User: The target is a nucleotidyltransferase domain protein from the Bacteroidota/Chlorobiota group: MCLKQANKVKMSEETINKIRKFFKDKPVIKAYLFGSYARNQHDEKSDIDILVELDYSQKVGIEYIRMQIDLEELLNTKVDLVSAGGLSKYVKPYIDKDKVLIYERYN

The starting binder is a nanobody: QVQLQESGGGLVQPGGSLRLSCAASGFTFLINSERWYRQAPGEEREFVAFISVVNGYTNYADSVKGRFTISRDNGKNTLYLQMNSLKPEDTAVYFCVAKDFLGRFSWGQGTQVTVSS

Computed backbone of the complex, before any changes:
């Protein structure tokens, strides 16, 4: 299922679908793009910034770090993976302004 | 905005060690991740090491893996690069780089590292 906000990001549909498939078996409820990719201001050296809402009803532990490693391998570029629960109240407004939903469990 | 100041460069013999520092100031709470890049004369800037400020994940270029260690002192807003087993091919200007949560990059001025007998 392609979410409305995902169409505002100029990342390829193939890449977005790779990310969606990746998260299906992870302790992730929602994932968003933010940063330069969400604003269509990225270049070939830009990191991909991903915000995740984690499912803490499961064991998350080291899975969070492993997701970042595996995403970098999957996407062949640097990935900044940030958990929503780990955001400071001072940072959250900056991310919320730009974020674009790309994955939601059960959608 | 974030300002970055590198220090700790210098002349060192092959096989030696050096520790670079990068002090961050300004709106440092916005820093998402930090990196070290290097540039030898006549070459493009080359990725060296990465650290996430949020989760501590680190990554290294293959050429430095096992010899260099990136770390951060969050209390001092200071990034470090510990360089061991230095080789002449490590000679370069080293830059620290910060990326904020808006995706903006801030670069330091660079510090020269020279590995020579």
């Amino acid at each position: 299922m392609c979410l409305k906000q995902a169409n505002k990001v100029k990342m390829s549909e193939e890449t977005i679908n790779k990310i969606r498939k990746f998260f299906k078996d992870k302790p992730v409820i929602k994932a968003y793009l933010f940063g330069s990719y969400a604003r269509n201001q990225h270049d070939e050296k830009s990191d991909i910034d991903i915000l995740v809402e984690l499912d803490y009803s499961q064991k998350v532990g080291i899975e969070y770090i492993r997701m970042q490693i595996d995403l970098e391998e999957l996407l062949n570029t640097k990935v900044d993976l940030v958990s929503a629960g780990g955001l400071s109240k001072y940072v959250k407004p900056y991310i919320d302004k730009d974020k674009v939903l790309i994955y939601e469990r059960y959608n | 905005q974030v300002q970055l100041q590198e220090s700790g460069g210098g002349l060192v013999q092959p096989g030696g060690s050096l520790r670079l520092s990068c002090a961050a100031s300004g709106f440092t709470f916005l820093i998402n991740s930090e990196r070290w890049y290097r540039q030898a004369p006549g070459e493009e800037r080359e990725f060296v090491a990465f650290i996430s400020v949020v989760n501590g994940y680190t990554n290294y270029a293959d050429s430095v893996k096992g010899r260099f260690t990136i770390s951060r002192d969050n209390g001092k807003n200071t990034l470090y690069l510990q360089m061991n087993s230095l080789k002449p091919e490590d000679t370069a200007v080293y830059f620290c780089v910060a990326k904020d949560f808006l995706g903006r990059f801030s670069w330091g001025q660079g510090t020269q590292v020279t590995v020579s007998s």

Where do they meet?

Advisor: Every structure and change in binding here is computed rather than measured. With each chain numbered sequentially, the site spans the target's acidic Asp47, Asp49 and Asp80, a helical stretch from Tyr64 to Glu72, and a hydrophobic patch around Phe34, Val82, Val91 and Ile95. All three binder CDR loops make contact.

User: True or false: Tyr57Met with Phe101Val changes predicted binding very little.

Advisor: False; predicted binding deteriorates. In the starting binder, CDR2's Tyr57 lies along the target helix and hydrogen-bonds to Glu72, while CDR3's Phe101 rests in the hydrophobic patch. Without both rings, the candidate has no reliable pose, and the blame can't be divided. The start remains the running best.

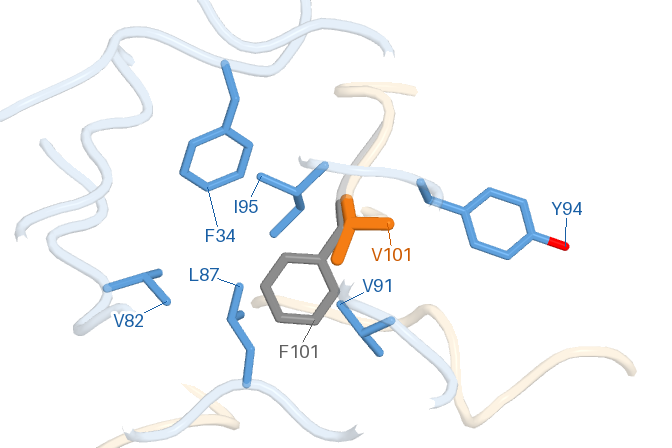
Phe101Val near target Phe34, Val82, Val91 and Ile95, with the old side chain gray, the new one orange and target residues blue. Here and below, any dashes link polar atoms that lie close in one sampled model; the discussion ignores those that don't recur across predictions.

User: Would you expect Leu30Phe with Gly103Ser to loosen the binder's hold?

Advisor: No, the predicted hold tightens. In CDR1, Phe30 keeps leucine's contact with target Tyr94 and adds Val91. In CDR3, Gly103 only grazes target Gly35 and Ser36, whereas serine settles against them and hydrogen-bonds to the Ser36 backbone and Asp49. Either mutation could be responsible, and both carry forward.

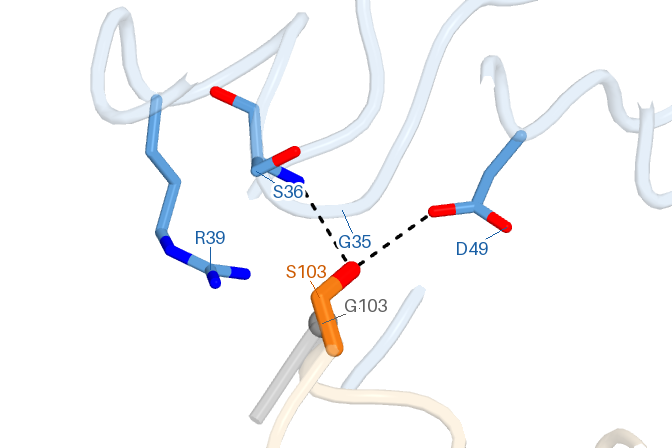
Gly103Ser beside target Gly35, Ser36, Arg39 and Asp49.

User: Does Phe50Tyr with Leu102Asp disrupt the modelled association?

Advisor: No, association is predicted to be strongly promoted. CDR2's Phe50 simply leans on target Asp80; tyrosine adds hydrogen bonds to Asp80 and Gln68 and touches Lys78. CDR3's Asp102 keeps the backbone hydrogen bond to target Arg39 and adds a salt bridge to it, though the target's like-charged Asp98 is close. The pair joins the running best.

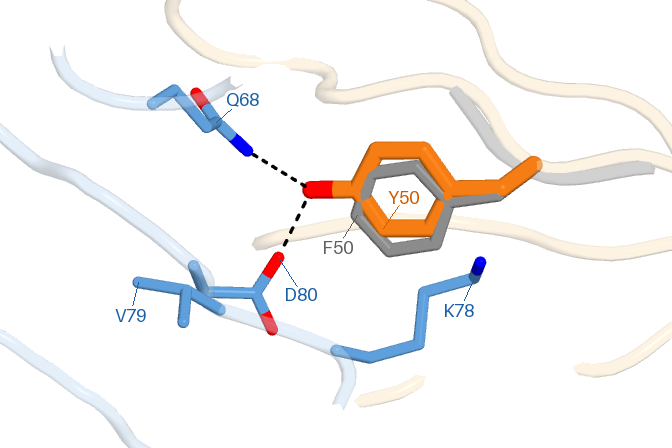
Phe50Tyr among target Gln68, Lys78, Val79 and Asp80.

User: Is the Arg35Ile, Phe101Val variant predicted to bind more tightly than the running best?

Advisor: No; predicted binding is far weaker. The binder's Arg35, in CDR1, forms salt bridges with target Asp47 and Asp80, which isoleucine cannot do, and valine offers the hydrophobic patch less surface than Phe101. Either loss could matter, and the candidate finds no convincing placement.

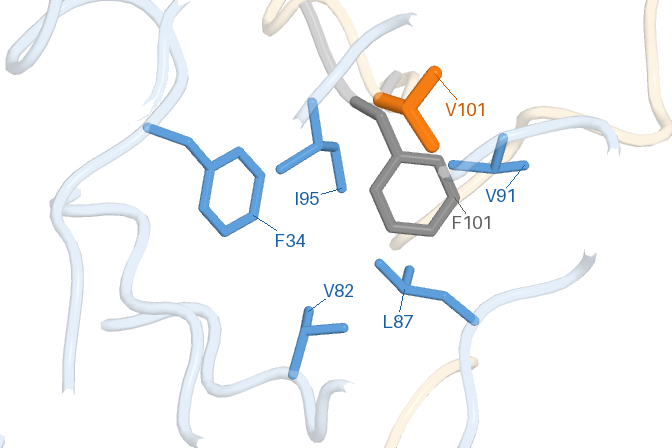
Phe101Val, laid onto the earlier design's pose, near target Phe34, Val82, Leu87, Val91 and Ile95.

User: Is Tyr57Phe something I'd regret ordering, binding-wise?

Advisor: Probably; predicted binding gets worse. The ring still touches target Gln68 and Ile69, but loses Ile65 and Glu72, hydrogen bond included. Binder Tyr50 also leaves target Lys78. The hydroxyl seems to anchor the ring along the helix, so Tyr57 stays.

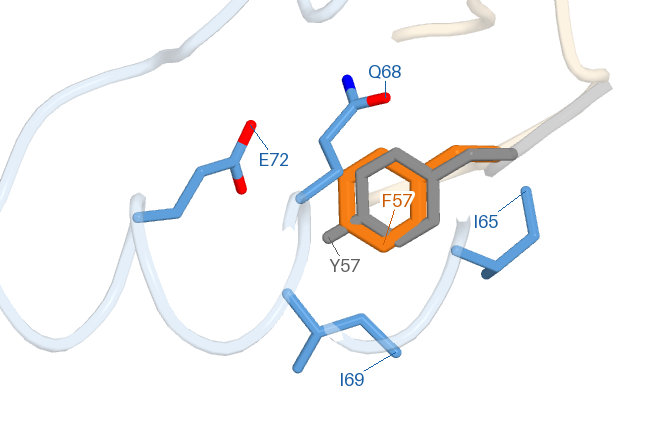
Tyr57Phe against target Ile65, Gln68, Ile69 and Glu72.

User: True or false: compared with the running best, Phe29His with Phe101Arg changes predicted binding very little.

Advisor: False; it deteriorates sharply in the prediction. CDR1's Phe29 lies against target Tyr90 and Val91, next to Phe101's patch. No dependable pose emerges for the candidate, so this is inference, but polar or charged replacements probably suit that greasy surface poorly.

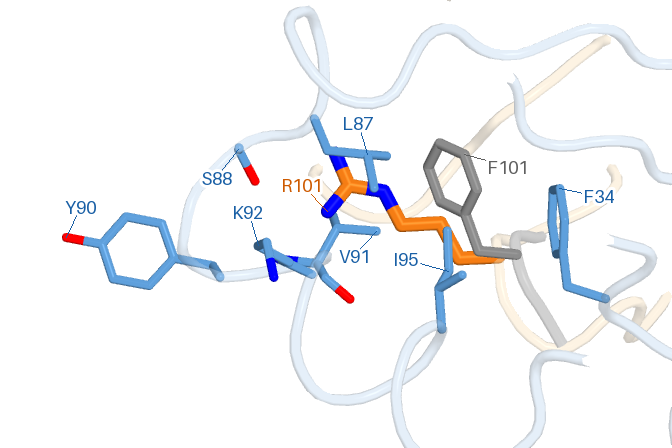
Phe101Arg, laid onto the earlier design's pose, near target Phe34, Leu87, Tyr90, Val91 and Ile95.

User: Would you expect Asn59Tyr to loosen the hold?

Advisor: Yes, the predicted hold loosens greatly. CDR2's Asn59 just brushes target Glu72 and Lys78. Tyrosine presses against Lys78, while binder Tyr50 loses that contact. Crowding is possible, but this exchange hardly explains so large a drop.

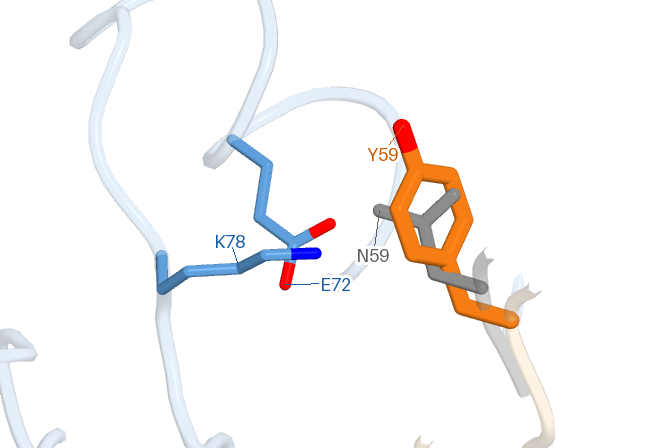
Asn59Tyr near target Glu72 and Lys78.

User: Does Tyr50His disrupt the modelled association?

Advisor: Yes, disruption is predicted. Histidine keeps the hydrogen bond to target Asp80, but loses the one to Gln68 and the close fit against Lys78 and Asp80. It is probably too short to span this gap as tyrosine does.

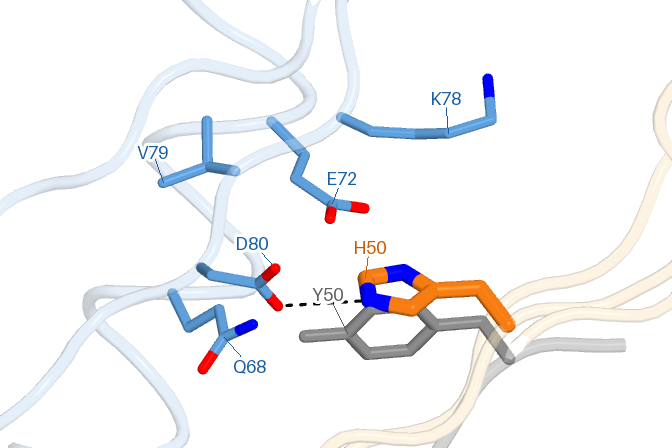
Tyr50His among target Gln68, Glu72, Lys78 and Asp80.

User: Is the Asp102Pro variant predicted to bind more tightly than the running best?

Advisor: No; predicted binding is weaker. The backbone hydrogen bond to target Arg39 survives, but the salt bridge goes. Binder Phe29 also loses target Val91, and binder Asn55 its bond to the target's Leu81 backbone. Aspartate's charge seems worthwhile despite nearby Asp98, though proline's rigidity may also shift the loop.

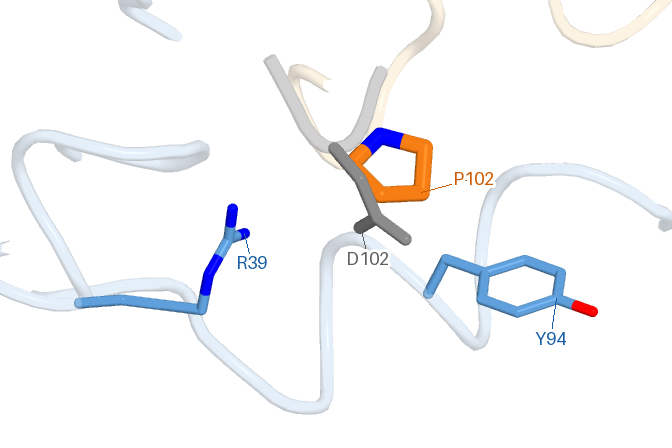
Asp102Pro near target Arg39 and Tyr94.

User: Would I regret ordering Asn59His?

Advisor: Probably; predicted binding gets much worse. Histidine only skims target Lys78, and the binder loses Arg35's salt bridge to Asp80 and Asn55's bond to the Leu81 backbone. Both rings tried at 59 disturb other residues' contacts, suggesting little tolerance for bulk.

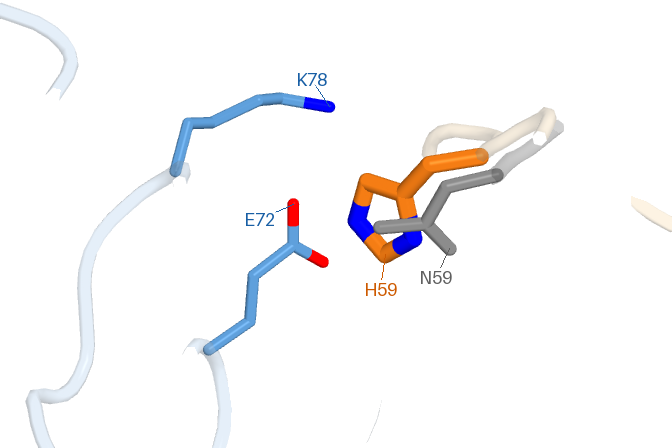
Asn59His near target Glu72 and Lys78.

User: True or false: Phe30Ala with Ser33Glu leaves predicted binding close to the running best.

Advisor: False; predicted binding falls steeply, with no trustworthy pose. Alanine removes the ring lying on target Val91 and Tyr94. CDR1's Ser33 hydrogen-bonds to target Asp80, which would likely repel a glutamate. The two effects can't be separated.

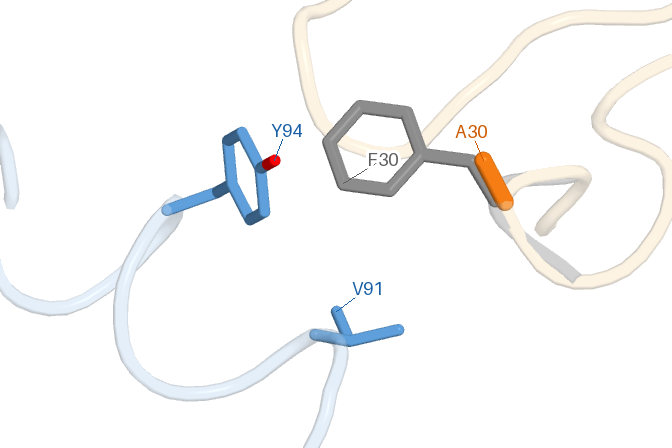
Phe30Ala, laid onto the earlier design's pose, near target Val91 and Tyr94.

User: Would you expect Tyr50His with Ser103Thr to loosen the hold?

Advisor: Yes, it loosens in the prediction. His50 again keeps only the hydrogen bond to target Asp80. Thr103 still touches target Gly35, but trades serine's bonds to Ser36 and Asp49 for one to Arg39. Since Tyr50His alone is already unfavorable, threonine's own effect is unclear.

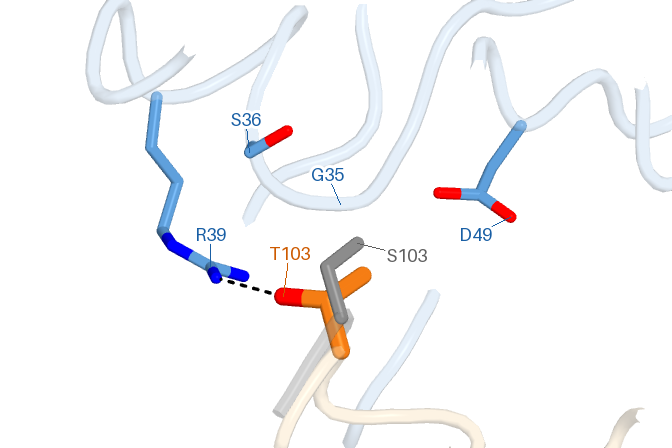
Ser103Thr beside target Gly35, Ser36, Arg39 and Asp49.

User: Does Asn32Leu disrupt the modelled association?

Advisor: No, association is predicted to improve. In CDR1, leucine keeps asparagine's contact with target Asp80 and also reaches Phe34. Binder Phe101 gains target Leu87, while Phe29 loses Val91. A nonpolar side chain plausibly suits the edge of the hydrophobic patch better. This candidate becomes the running best.

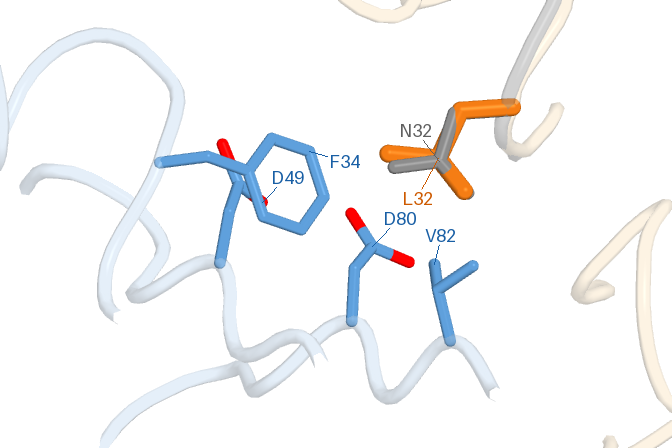
Asn32Leu among target Phe34, Asp49, Asp80 and Val82.

User: Is the Phe101Trp variant predicted to bind more tightly than the running best?

Advisor: No; predicted binding is weaker. Tryptophan touches the same target residues, Phe34, Val82, Leu87, Val91 and Ile95, while binder Asn55 loses its bond to the Leu81 backbone. The larger ring may nudge the binder out of position, though the contacts say little.

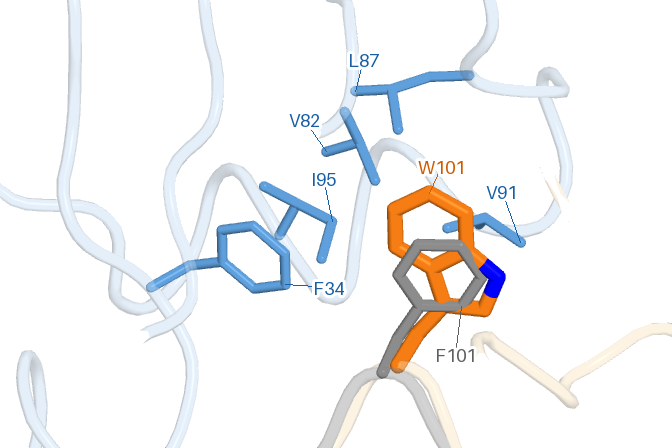
Phe101Trp against target Phe34, Val82, Leu87, Val91 and Ile95.

User: Is Ser33Asp with Asn55Thr an order I'd regret?

Advisor: Probably; predicted binding is far worse, and the candidate's placement is uncertain. Asp33 would put negative charge beside target Asp80. CDR2's Asn55 nestles against target Tyr64 and Ile65 and hydrogen-bonds to Gln68 and the Leu81 backbone, which the shorter threonine may not reach. Either could account for it.

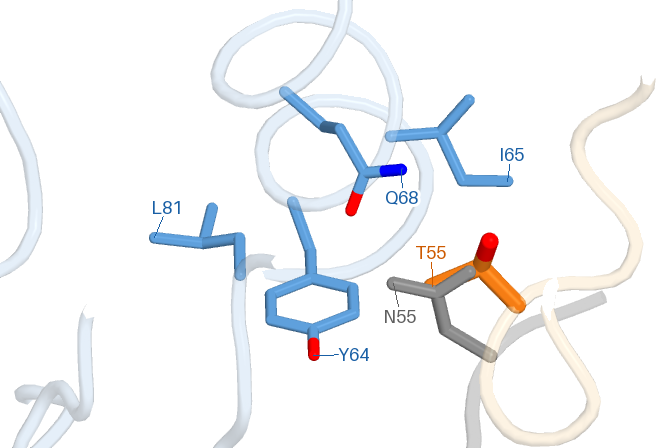
Asn55Thr near target Tyr64, Ile65, Gln68 and Leu81.

User: True or false: compared with the running best, Tyr50Thr with Phe101Met changes predicted binding very little.

Advisor: False; predicted binding deteriorates greatly. Thr50 makes no lasting contact, giving up target Gln68 and Asp80, and Met101 retains only Val91 of the patch. A new hydrogen bond from binder Asn59 to target Glu72 evidently doesn't make up for the combined losses.

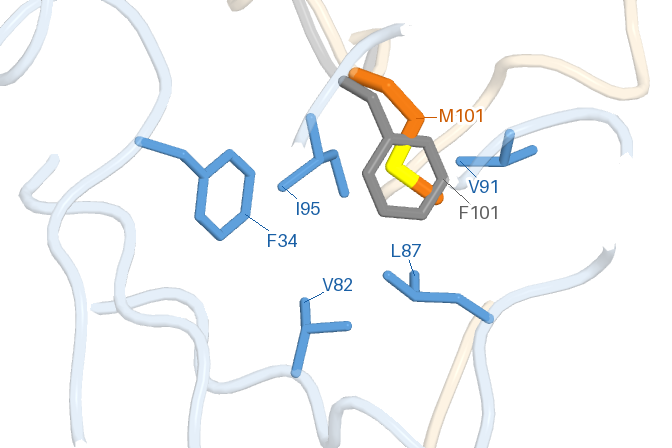
Phe101Met near target Phe34, Val82, Leu87, Val91 and Ile95.

User: Would you expect Phe101Asn to loosen the hold?

Advisor: Yes, the predicted hold loosens dramatically. The small, polar asparagine abandons the patch and touches only target Tyr94. Binder Phe29 loses target Tyr90, and Leu32 and Tyr50 no longer sit snugly against Asp80. This suggests Phe101 helps seat the wider interface.

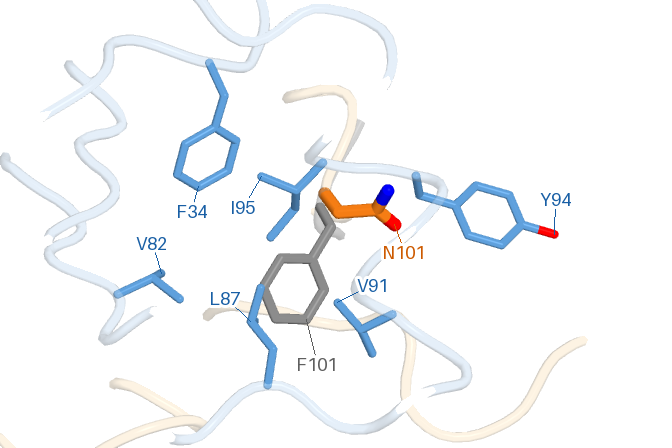
Phe101Asn near target Phe34, Val82, Val91, Tyr94 and Ile95.

User: Which design comes out best overall?

Advisor: The one carrying Leu30Phe, Asn32Leu, Phe50Tyr, Leu102Asp and Gly103Ser. It is predicted to bind far better than the start, with a confidently modelled interface: QVQLQESGGGLVQPGGSLRLSCAASGFTFFILSERWYRQAPGEEREFVAYISVVNGYTNYADSVKGRFTISRDNGKNTLYLQMNSLKPEDTAVYFCVAKDFDSRFSWGQGTQVTVSS

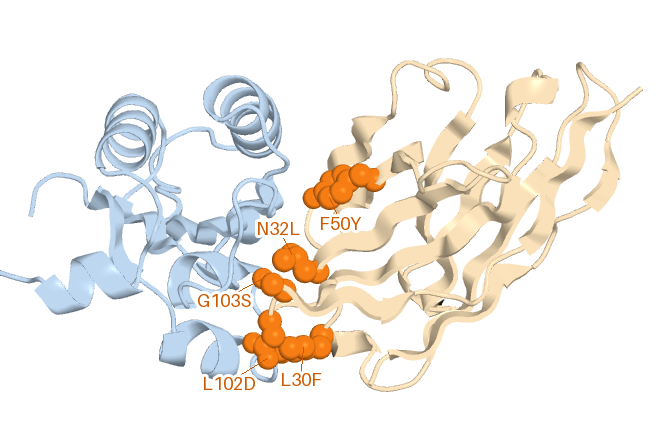
The final complex, with the target pale blue, the binder pale orange and side chains that differ from the start as orange spheres.

User: So what does this target want from a binder?

Advisor: The predictions favor nonpolar cover for its hydrophobic patch: phenylalanine at binder position 101 and leucine at 32, with Phe29 and Phe30 against target Tyr90, Val91 and Tyr94.

On the polar side, they favor tyrosines at 50 and 57, bonding to target Gln68, Asp80 and Glu72, and aspartate at 102 opposite Arg39. The best design also meets the acidic cluster with Arg35, Lys99, Ser33 and Ser103, and the helix with Asn55, though none of these is tested alone.

They disfavor rings at 59, shortening Tyr50, removing Tyr57's hydroxyl, proline at 102, and a larger ring or small polar side chain at 101. Acids at 33, facing target Asp80, also look risky, on evidence from paired mutations only.